The target was a DUF4189 domain-containing protein from Roseobacteraceae. The site we are looking at combined a set of strands with a neighbouring helix, both rich in aromatic side chains, and the binder was a nanobody.

Target sequence: MKTRILALAMIMGLTGQVASAGQCGFAYCWGAVAIGQGGVWGWAHSHYSEQSAINALQNECGGNCDNLHTFYNSCGAIAEGSSGNWGFGEGATRAHAEYTAKAYCATYGGGCEIRAWACSP

Starting nanobody: QGQLVESGGGLVQPGGSLRLSCADAGSLFYLKTMAWYRQAPGKERELVARITPFNSANYADFVKGRFTISRDNAKSTLYLQMNSLKPEDTAMYYCARREFTPGGSSYYWGQGTRVTVSA

Modelled complex:
Amino acid sequence: MKTRILALAMIMGLTGQVASAGQCGFAYCWGAVAIGQGGVWGWAHSHYSEQSAINALQNECGGNCDNLHTFYNSCGAIAEGSSGNWGFGEGATRAHAEYTAKAYCATYGGGCEIRAWACSP
Amino acid sequence: QGQLVESGGGLVQPGGSLRLSCADAGSLFYLKTMAWYRQAPGKERELVARITPFNSANYADFVKGRFTISRDNAKSTLYLQMNSLKPEDTAMYYCARREFTPGGSSYYWGQGTRVTVSA
């Protein structure tokens, strides 16, 4: 489990003076989840930009995550099934994101399980 | 992949209200993140509000407090209640449905409904 939210907030100067809508000290707190070839998966959260979240996750995957989805000020999840079917979901809570991801995945095949999730409130 | 059809736009005086509707002819509306975007002449299309399947909403700073996004999953319809309208709200308003592929996401767009705020 990655514990970046507290460290990023402290390092990036999350103080009482930052104009922020998200809990990471920025107006938009970006996260990402991904799956890829060879059973890899990853996540990122509490990034100041969409590209920063993408870059962090790609570094985790070593370039092997080719199914990647971003979200902000919310939670995201990605599910994968037994025949390569998948689904992504986002919501205010982990549970809502995971439900949506599994429901999408299930419309395309069986065996759907959550591979990665993250919250970036 | 169904059509998105917006309605409810029109001409309104400053301080007035409008309610925009967007009917989604596609399937599985209840699982989809939906949004309203707008585009004023000569400007980039910009997010107004978005709403997730479980009714969690996010708003652009310029419209918070004045607009409310909502959805009716039984009718597969997205709404935008716009109050305290200002001339700078004049734009084409687009309903959008977030679509996903392995390479990322994009929006499927409706044709838009025009909102004009002038005296």

Every structure and binding outcome here came from computation, and none was measured. Residues are numbered sequentially along each chain, not by an antibody scheme.

At the start, the binder's L28 and L31 in CDR1 and F54 in CDR2 lay against the target helix. Its T33, R50 and R98 surrounded target E90, while F100 and P102 in CDR3 rested on the strands around target W86. Each candidate made one or more swaps in the reference, meaning the best binder so far.

## Candidate 1: position 31

With L31->Y, the design was far less likely to bind, by the model. The leucine had nestled against A103 and Y104 on the target helix, and with tyrosine no reliable binding pose emerged. A longer, rigid ring may simply not have fitted there.

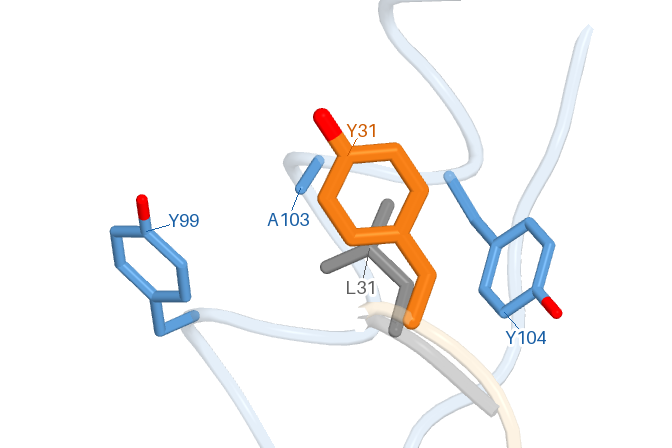
L31->Y laid onto the earlier pose, with the old side chain gray, the new one orange, and target Y99, A103 and Y104 blue. Throughout, dashed lines are the polar contacts of just the one model drawn; the text counts only contacts that most of the models share.

## Candidate 2: positions 54 and 101

F54->M/T101->P was expected to be a much weaker binder. Binder F54 had leaned on target H96 and Y99, whereas T101 only grazed the target. The variant could not be placed with confidence. Losing an aromatic ring or constraining CDR3 with proline could each have been responsible.

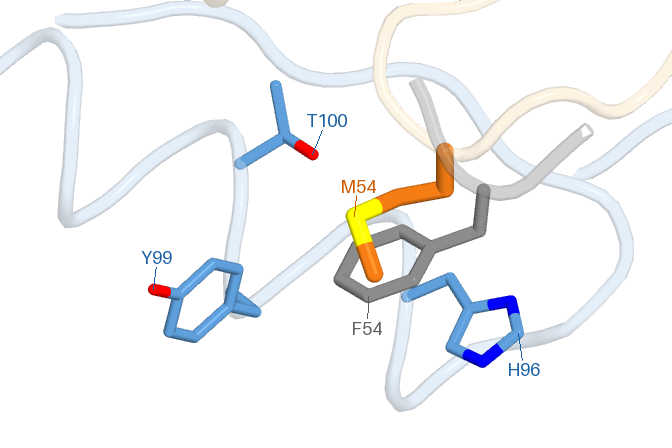
F54->M beside target H96, Y99 and T100.

## Candidate 3: positions 32 and 102

K32->V/P102->N was about as likely to bind as the reference, by the model, and was not kept. Valine gave up lysine's faint touch on target Y104. Asparagine lost proline's contact with target W86 but hydrogen-bonded to the backbone of target D66 and L68. Elsewhere, binder L28 and F100 gained packing against target Y104, and binder T33 lost its packing against target E90. Gains and losses may have cancelled.

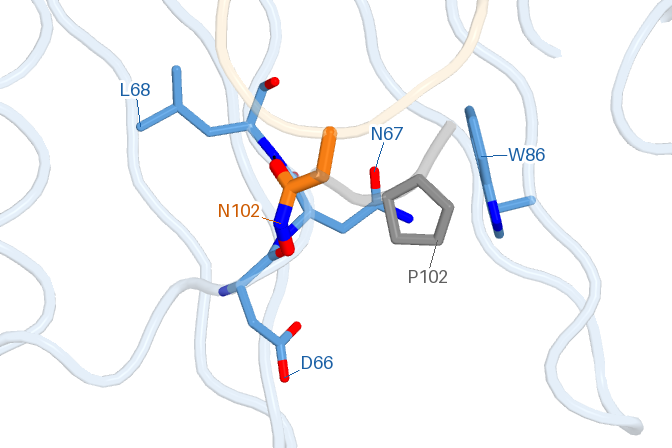
P102->N with target D66, N67, L68 and W86.

## Candidate 4: positions 50, 56 and 58

Next came R50->F/S56->A/N58->R, which the model made far less likely to bind. Binder R50 had formed a salt bridge with target E90 and hydrogen bonds with target Y72, while the serine and asparagine had rested on target A92 and Y72, respectively. No dependable pose remained. Phenylalanine cannot supply arginine's polar bonds, which made it a suspect, though the swaps were not separated.

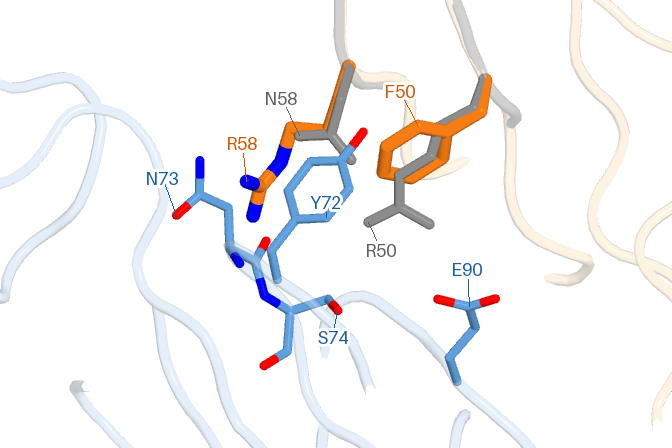
R50->F and N58->R on the earlier pose, near target Y72, N73, S74 and E90.

## Candidate 5: positions 100 and 102

A much weaker binder was expected from F100->L/P102->D. Binder F100 had covered target H69, W86 and F88, with the proline alongside on target N67 and W86. The new placement was uncertain. A smaller hydrophobic group and a carboxylate plausibly made a poor match for this aromatic patch.

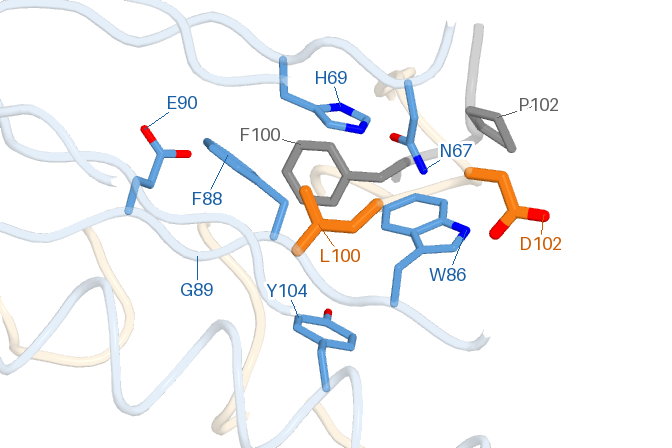
F100->L/P102->D on the earlier pose, facing target N67, H69, W86 and F88.

## Candidate 6: position 101

T101->G left the design less likely to bind, by the model. Glycine brushed target N67, H69 and W86 just as threonine had, but the binder's neighbouring P102 lost its packing against target N67. Perhaps threonine helped shape the loop, and glycine allowed it too much freedom.

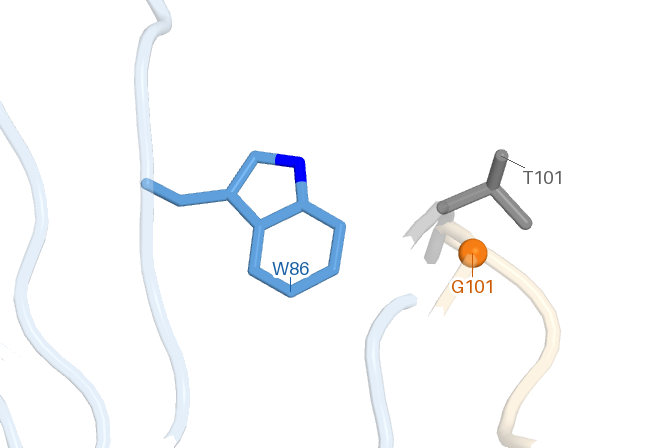
T101->G near target W86.

## Candidate 7: positions 50, 54 and 102

R50->L/F54->H/P102->L was expected to bind far more weakly, so the starting design remained the reference. These swaps replaced the arginine bonded to target E90 and Y72, the phenylalanine on target H96 and Y99, and the proline on target N67 and W86. With all those regions disturbed and no trustworthy pose, we cannot single out a cause.

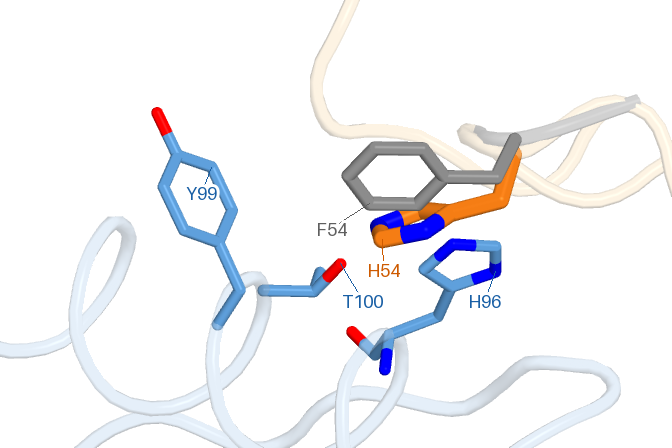
F54->H on the earlier pose, with target H96, Y99 and T100.

## Candidate 8: positions 32 and 102

K32->H/P102->G was more likely to bind, by the model, and became the reference. Where lysine had hardly reached target Y104, histidine lay against it and made a hydrogen bond, as a compact polar ring can. Glycine traded proline's packing for a hydrogen bond between its backbone and that of target L68.

CDR1 also engaged the helix more fully. Binder L28 reached target Y104, and binder L31 added contact with target T100 and a backbone hydrogen bond to Y104. Binder T33, however, lost its packing against target E90. This candidate alone could not tell us which swap helped.

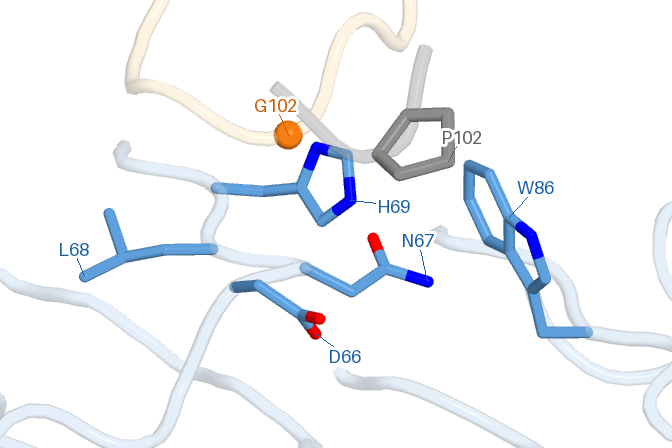
P102->G with target D66, N67, L68, H69 and W86.

## Candidate 9: positions 31 and 102

By the model, L31->H/G102->K was much less likely to bind. The leucine had sat among target T100, A103 and Y104, and the glycine had bonded to the backbone of target L68. No clear pose was found. Histidine may have been too polar for the helix, or lysine awkward beside the strand.

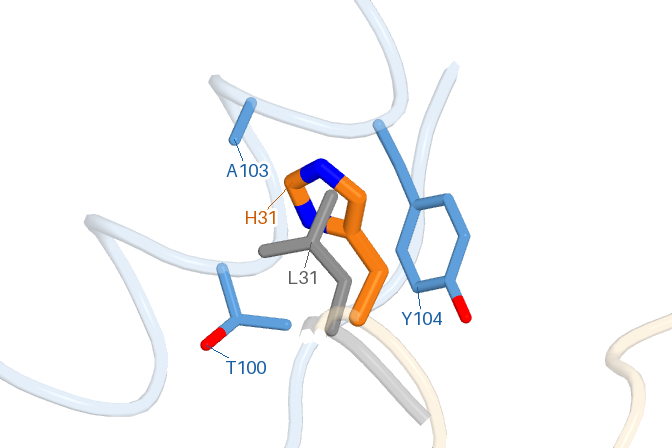
L31->H on the earlier pose, against target T100, A103 and Y104.

## Candidate 10: position 50

The single swap R50->Y gave what was expected to be a far weaker binder. Tyrosine touched target E90 and hydrogen-bonded to it, but arginine's salt bridge and its contacts with target Y72 were gone. The binder shifted, picking up bonds to target Y28 and W86 while losing some CDR1 packing on the helix. A neutral hydrogen-bond donor was apparently no substitute for arginine's charge and reach.

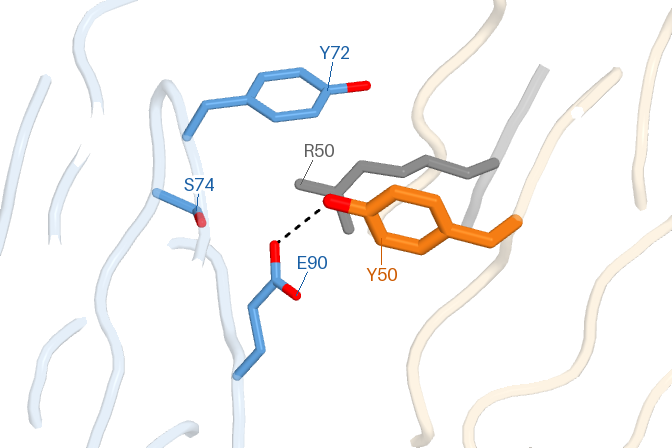
R50->Y with target Y72, S74 and E90.

## Candidate 11: positions 31, 103 and 104

L31->N/G103->D/G104->D made binding far less likely in the model. The leucine had supplied nonpolar contact with the helix. Binder G103 had skimmed target I54 and L68, and binder G104 had shared a backbone hydrogen bond with L68. The variant had no convincing pose. A polar group on the helix could have hurt, as could adjacent negative charges in a formerly flexible turn.

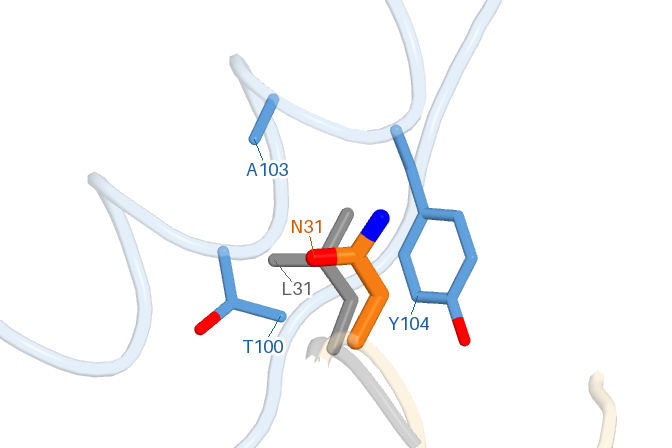
L31->N on the earlier pose, near target T100, A103 and Y104.

## Candidate 12: position 31

What about L31->F? It was expected to be a much weaker binder. Phenylalanine kept leucine's partners, target T100, A103 and Y104, and even added T107. But the pose moved and the backbone bond to Y104 disappeared. Binder H32 also let go of that tyrosine, and binder L28 left target T107. The larger ring seemed to gain its contact at its neighbours' expense.

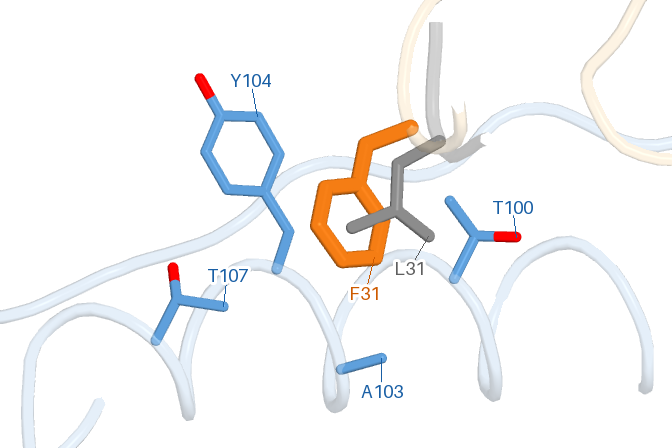
L31->F with the old binder laid onto the new pose, beside target T100, A103, Y104 and T107.

## Candidate 13: position 102

G102->P was expected to be a stronger binder, and it became the reference. Proline gave up glycine's backbone bond to target L68 and settled against target N67, H69 and W86. Its rigid, nonpolar ring probably suited that surface. Notice that the design now differed from the start only by K32->H, so we can credit the histidine with the earlier predicted gain.

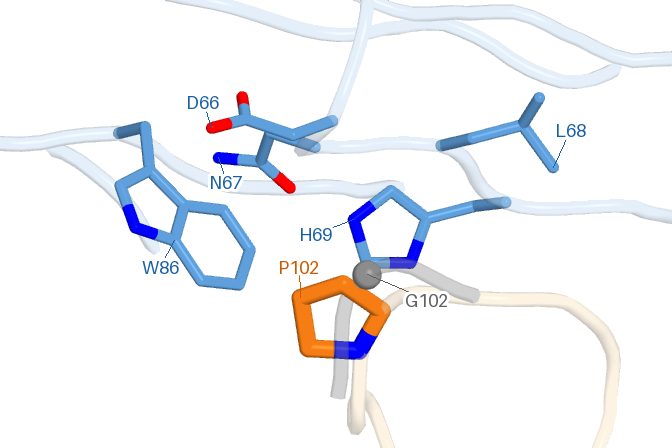
G102->P with target D66, N67, L68, H69 and W86.

## Candidate 14: positions 98 and 102

With R98->F/P102->Y, binding was far less likely, by the model. Binder R98 had made a salt bridge to target E90, bonded to the backbone of target T70 and rested on target F88. In a shifted pose, phenylalanine offered only a backbone bond to target Y104, while the new tyrosine lay across target G84, N85, W86 and Y108. Binder T33 and R50 lost hydrogen bonds too. The new contacts apparently could not replace that polar network.

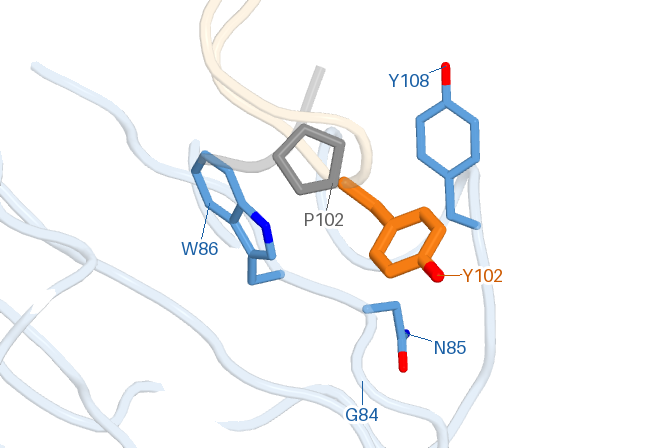
P102->Y with the old binder laid onto the new pose, near target G84, N85, W86 and Y108.

## Candidate 15: positions 32, 52 and 55

H32->R/T52->S/N55->G was expected to bind much more weakly. The histidine had lain against target Y104 and the threonine against target E90 and G91, while the asparagine had no consistent partner. The variant's pose was unresolved. Losing the helpful histidine may have contributed, but the contacts did not explain so large a drop.

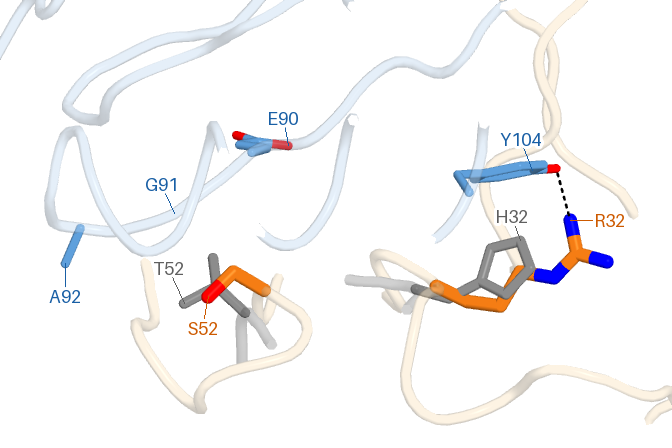
T52->S and H32->R with target E90, G91, A92 and Y104.

## Candidate 16: positions 31, 50 and 54

L31->I/R50->I/F54->S was far less likely to bind, according to the model. It reshaped the side chain on target T100, A103 and Y104, removed the charge facing target E90, and took the ring away from target H96 and Y99. No reliable pose survived. In such company, we cannot judge whether isoleucine alone would have been tolerated at binder position 31.

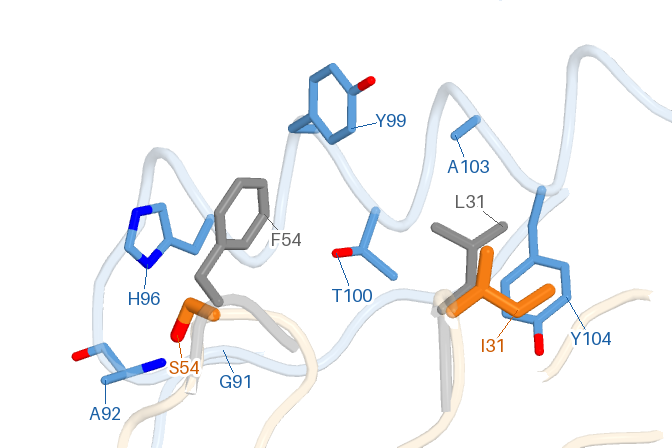
L31->I and F54->S on the earlier pose, with target H96, Y99, T100, A103 and Y104.

## Candidate 17: positions 30, 52 and 105

Y30->R/T52->L/S105->D was expected to be a stronger binder, and all three swaps entered the reference. Tyrosine had only grazed target A103, whereas the long arginine hydrogen-bonded to target Y99. Leucine kept threonine's contacts with target E90 and G91 while offering more nonpolar surface. Aspartate exchanged serine's bonds to target E50 and T70 for packing and a hydrogen bond with target H69, a natural partner for a carboxylate.

Nearby, binder P53 gained contact with target E90 and T100, and binder L31 traded target A103 for Y99. Any of the swaps could have contributed.

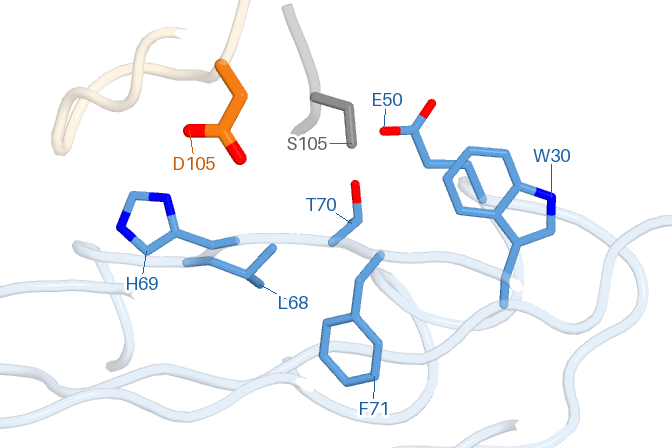
S105->D among target W30, E50, L68, H69, T70 and F71.

## Candidate 18: positions 31 and 101

L31->R/T101->R was much less likely to bind, by the model, and was set aside. The leucine had fitted against target Y99, T100 and Y104, while the threonine lay at the fringe of target N67, H69 and W86. The model could not settle on a pose. A long, charged side chain probably suited the helix poorly, although the CDR3 swap may also have mattered.

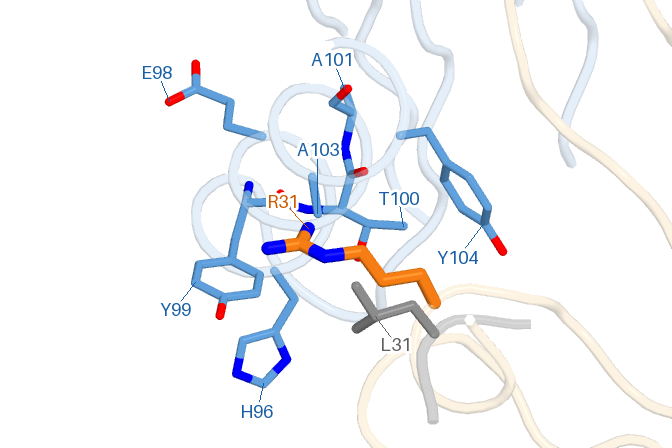
L31->R on the earlier pose, with target residues including Y99, T100, A103 and Y104.

## The final design and what the target wanted

The best design was candidate 17, carrying Y30->R/K32->H/T52->L/S105->D relative to the start. It was expected to be a far stronger binder than the starting nanobody, and its interface was predicted with confidence.

Final sequence: QGQLVESGGGLVQPGGSLRLSCADAGSLFRLHTMAWYRQAPGKERELVARILPFNSANYADFVKGRFTISRDNAKSTLYLQMNSLKPEDTAMYYCARREFTPGGDSYYWGQGTRVTVSA

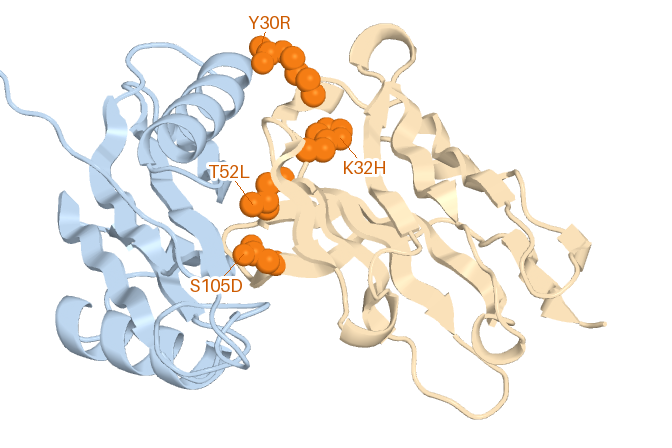
The final complex, with the target pale blue, the binder pale orange, and side chains that differ from the start as orange spheres.

So what should we take away? Along the target helix, the predictions favored leucines at binder positions 28 and 31 and phenylalanine at 54. They also favored histidine at 32, although it had no clear contact in the final interface. Around target E90 and the T70 to Y72 strand, they favored a polar network of binder T33, R50 and R98, with R98 supplying the final salt bridge. Over target W86, they favored the rings of binder F100 and P102, with threonine between them. Binder R30, L52 and D105 were favored as a set, pairing nonpolar bulk with hydrogen bonds to target Y99 and H69.

The clearest things to avoid, each tested alone, were large aromatics at binder position 31, tyrosine at 50 and glycine at 101. Replacing binder F54, R98 or F100, or putting a polar side chain at 31, also fared badly, though in combination with other swaps. Overall, the predictions favored closely fitting nonpolar groups on the helix and aromatic patch, with positive charge kept beside target E90.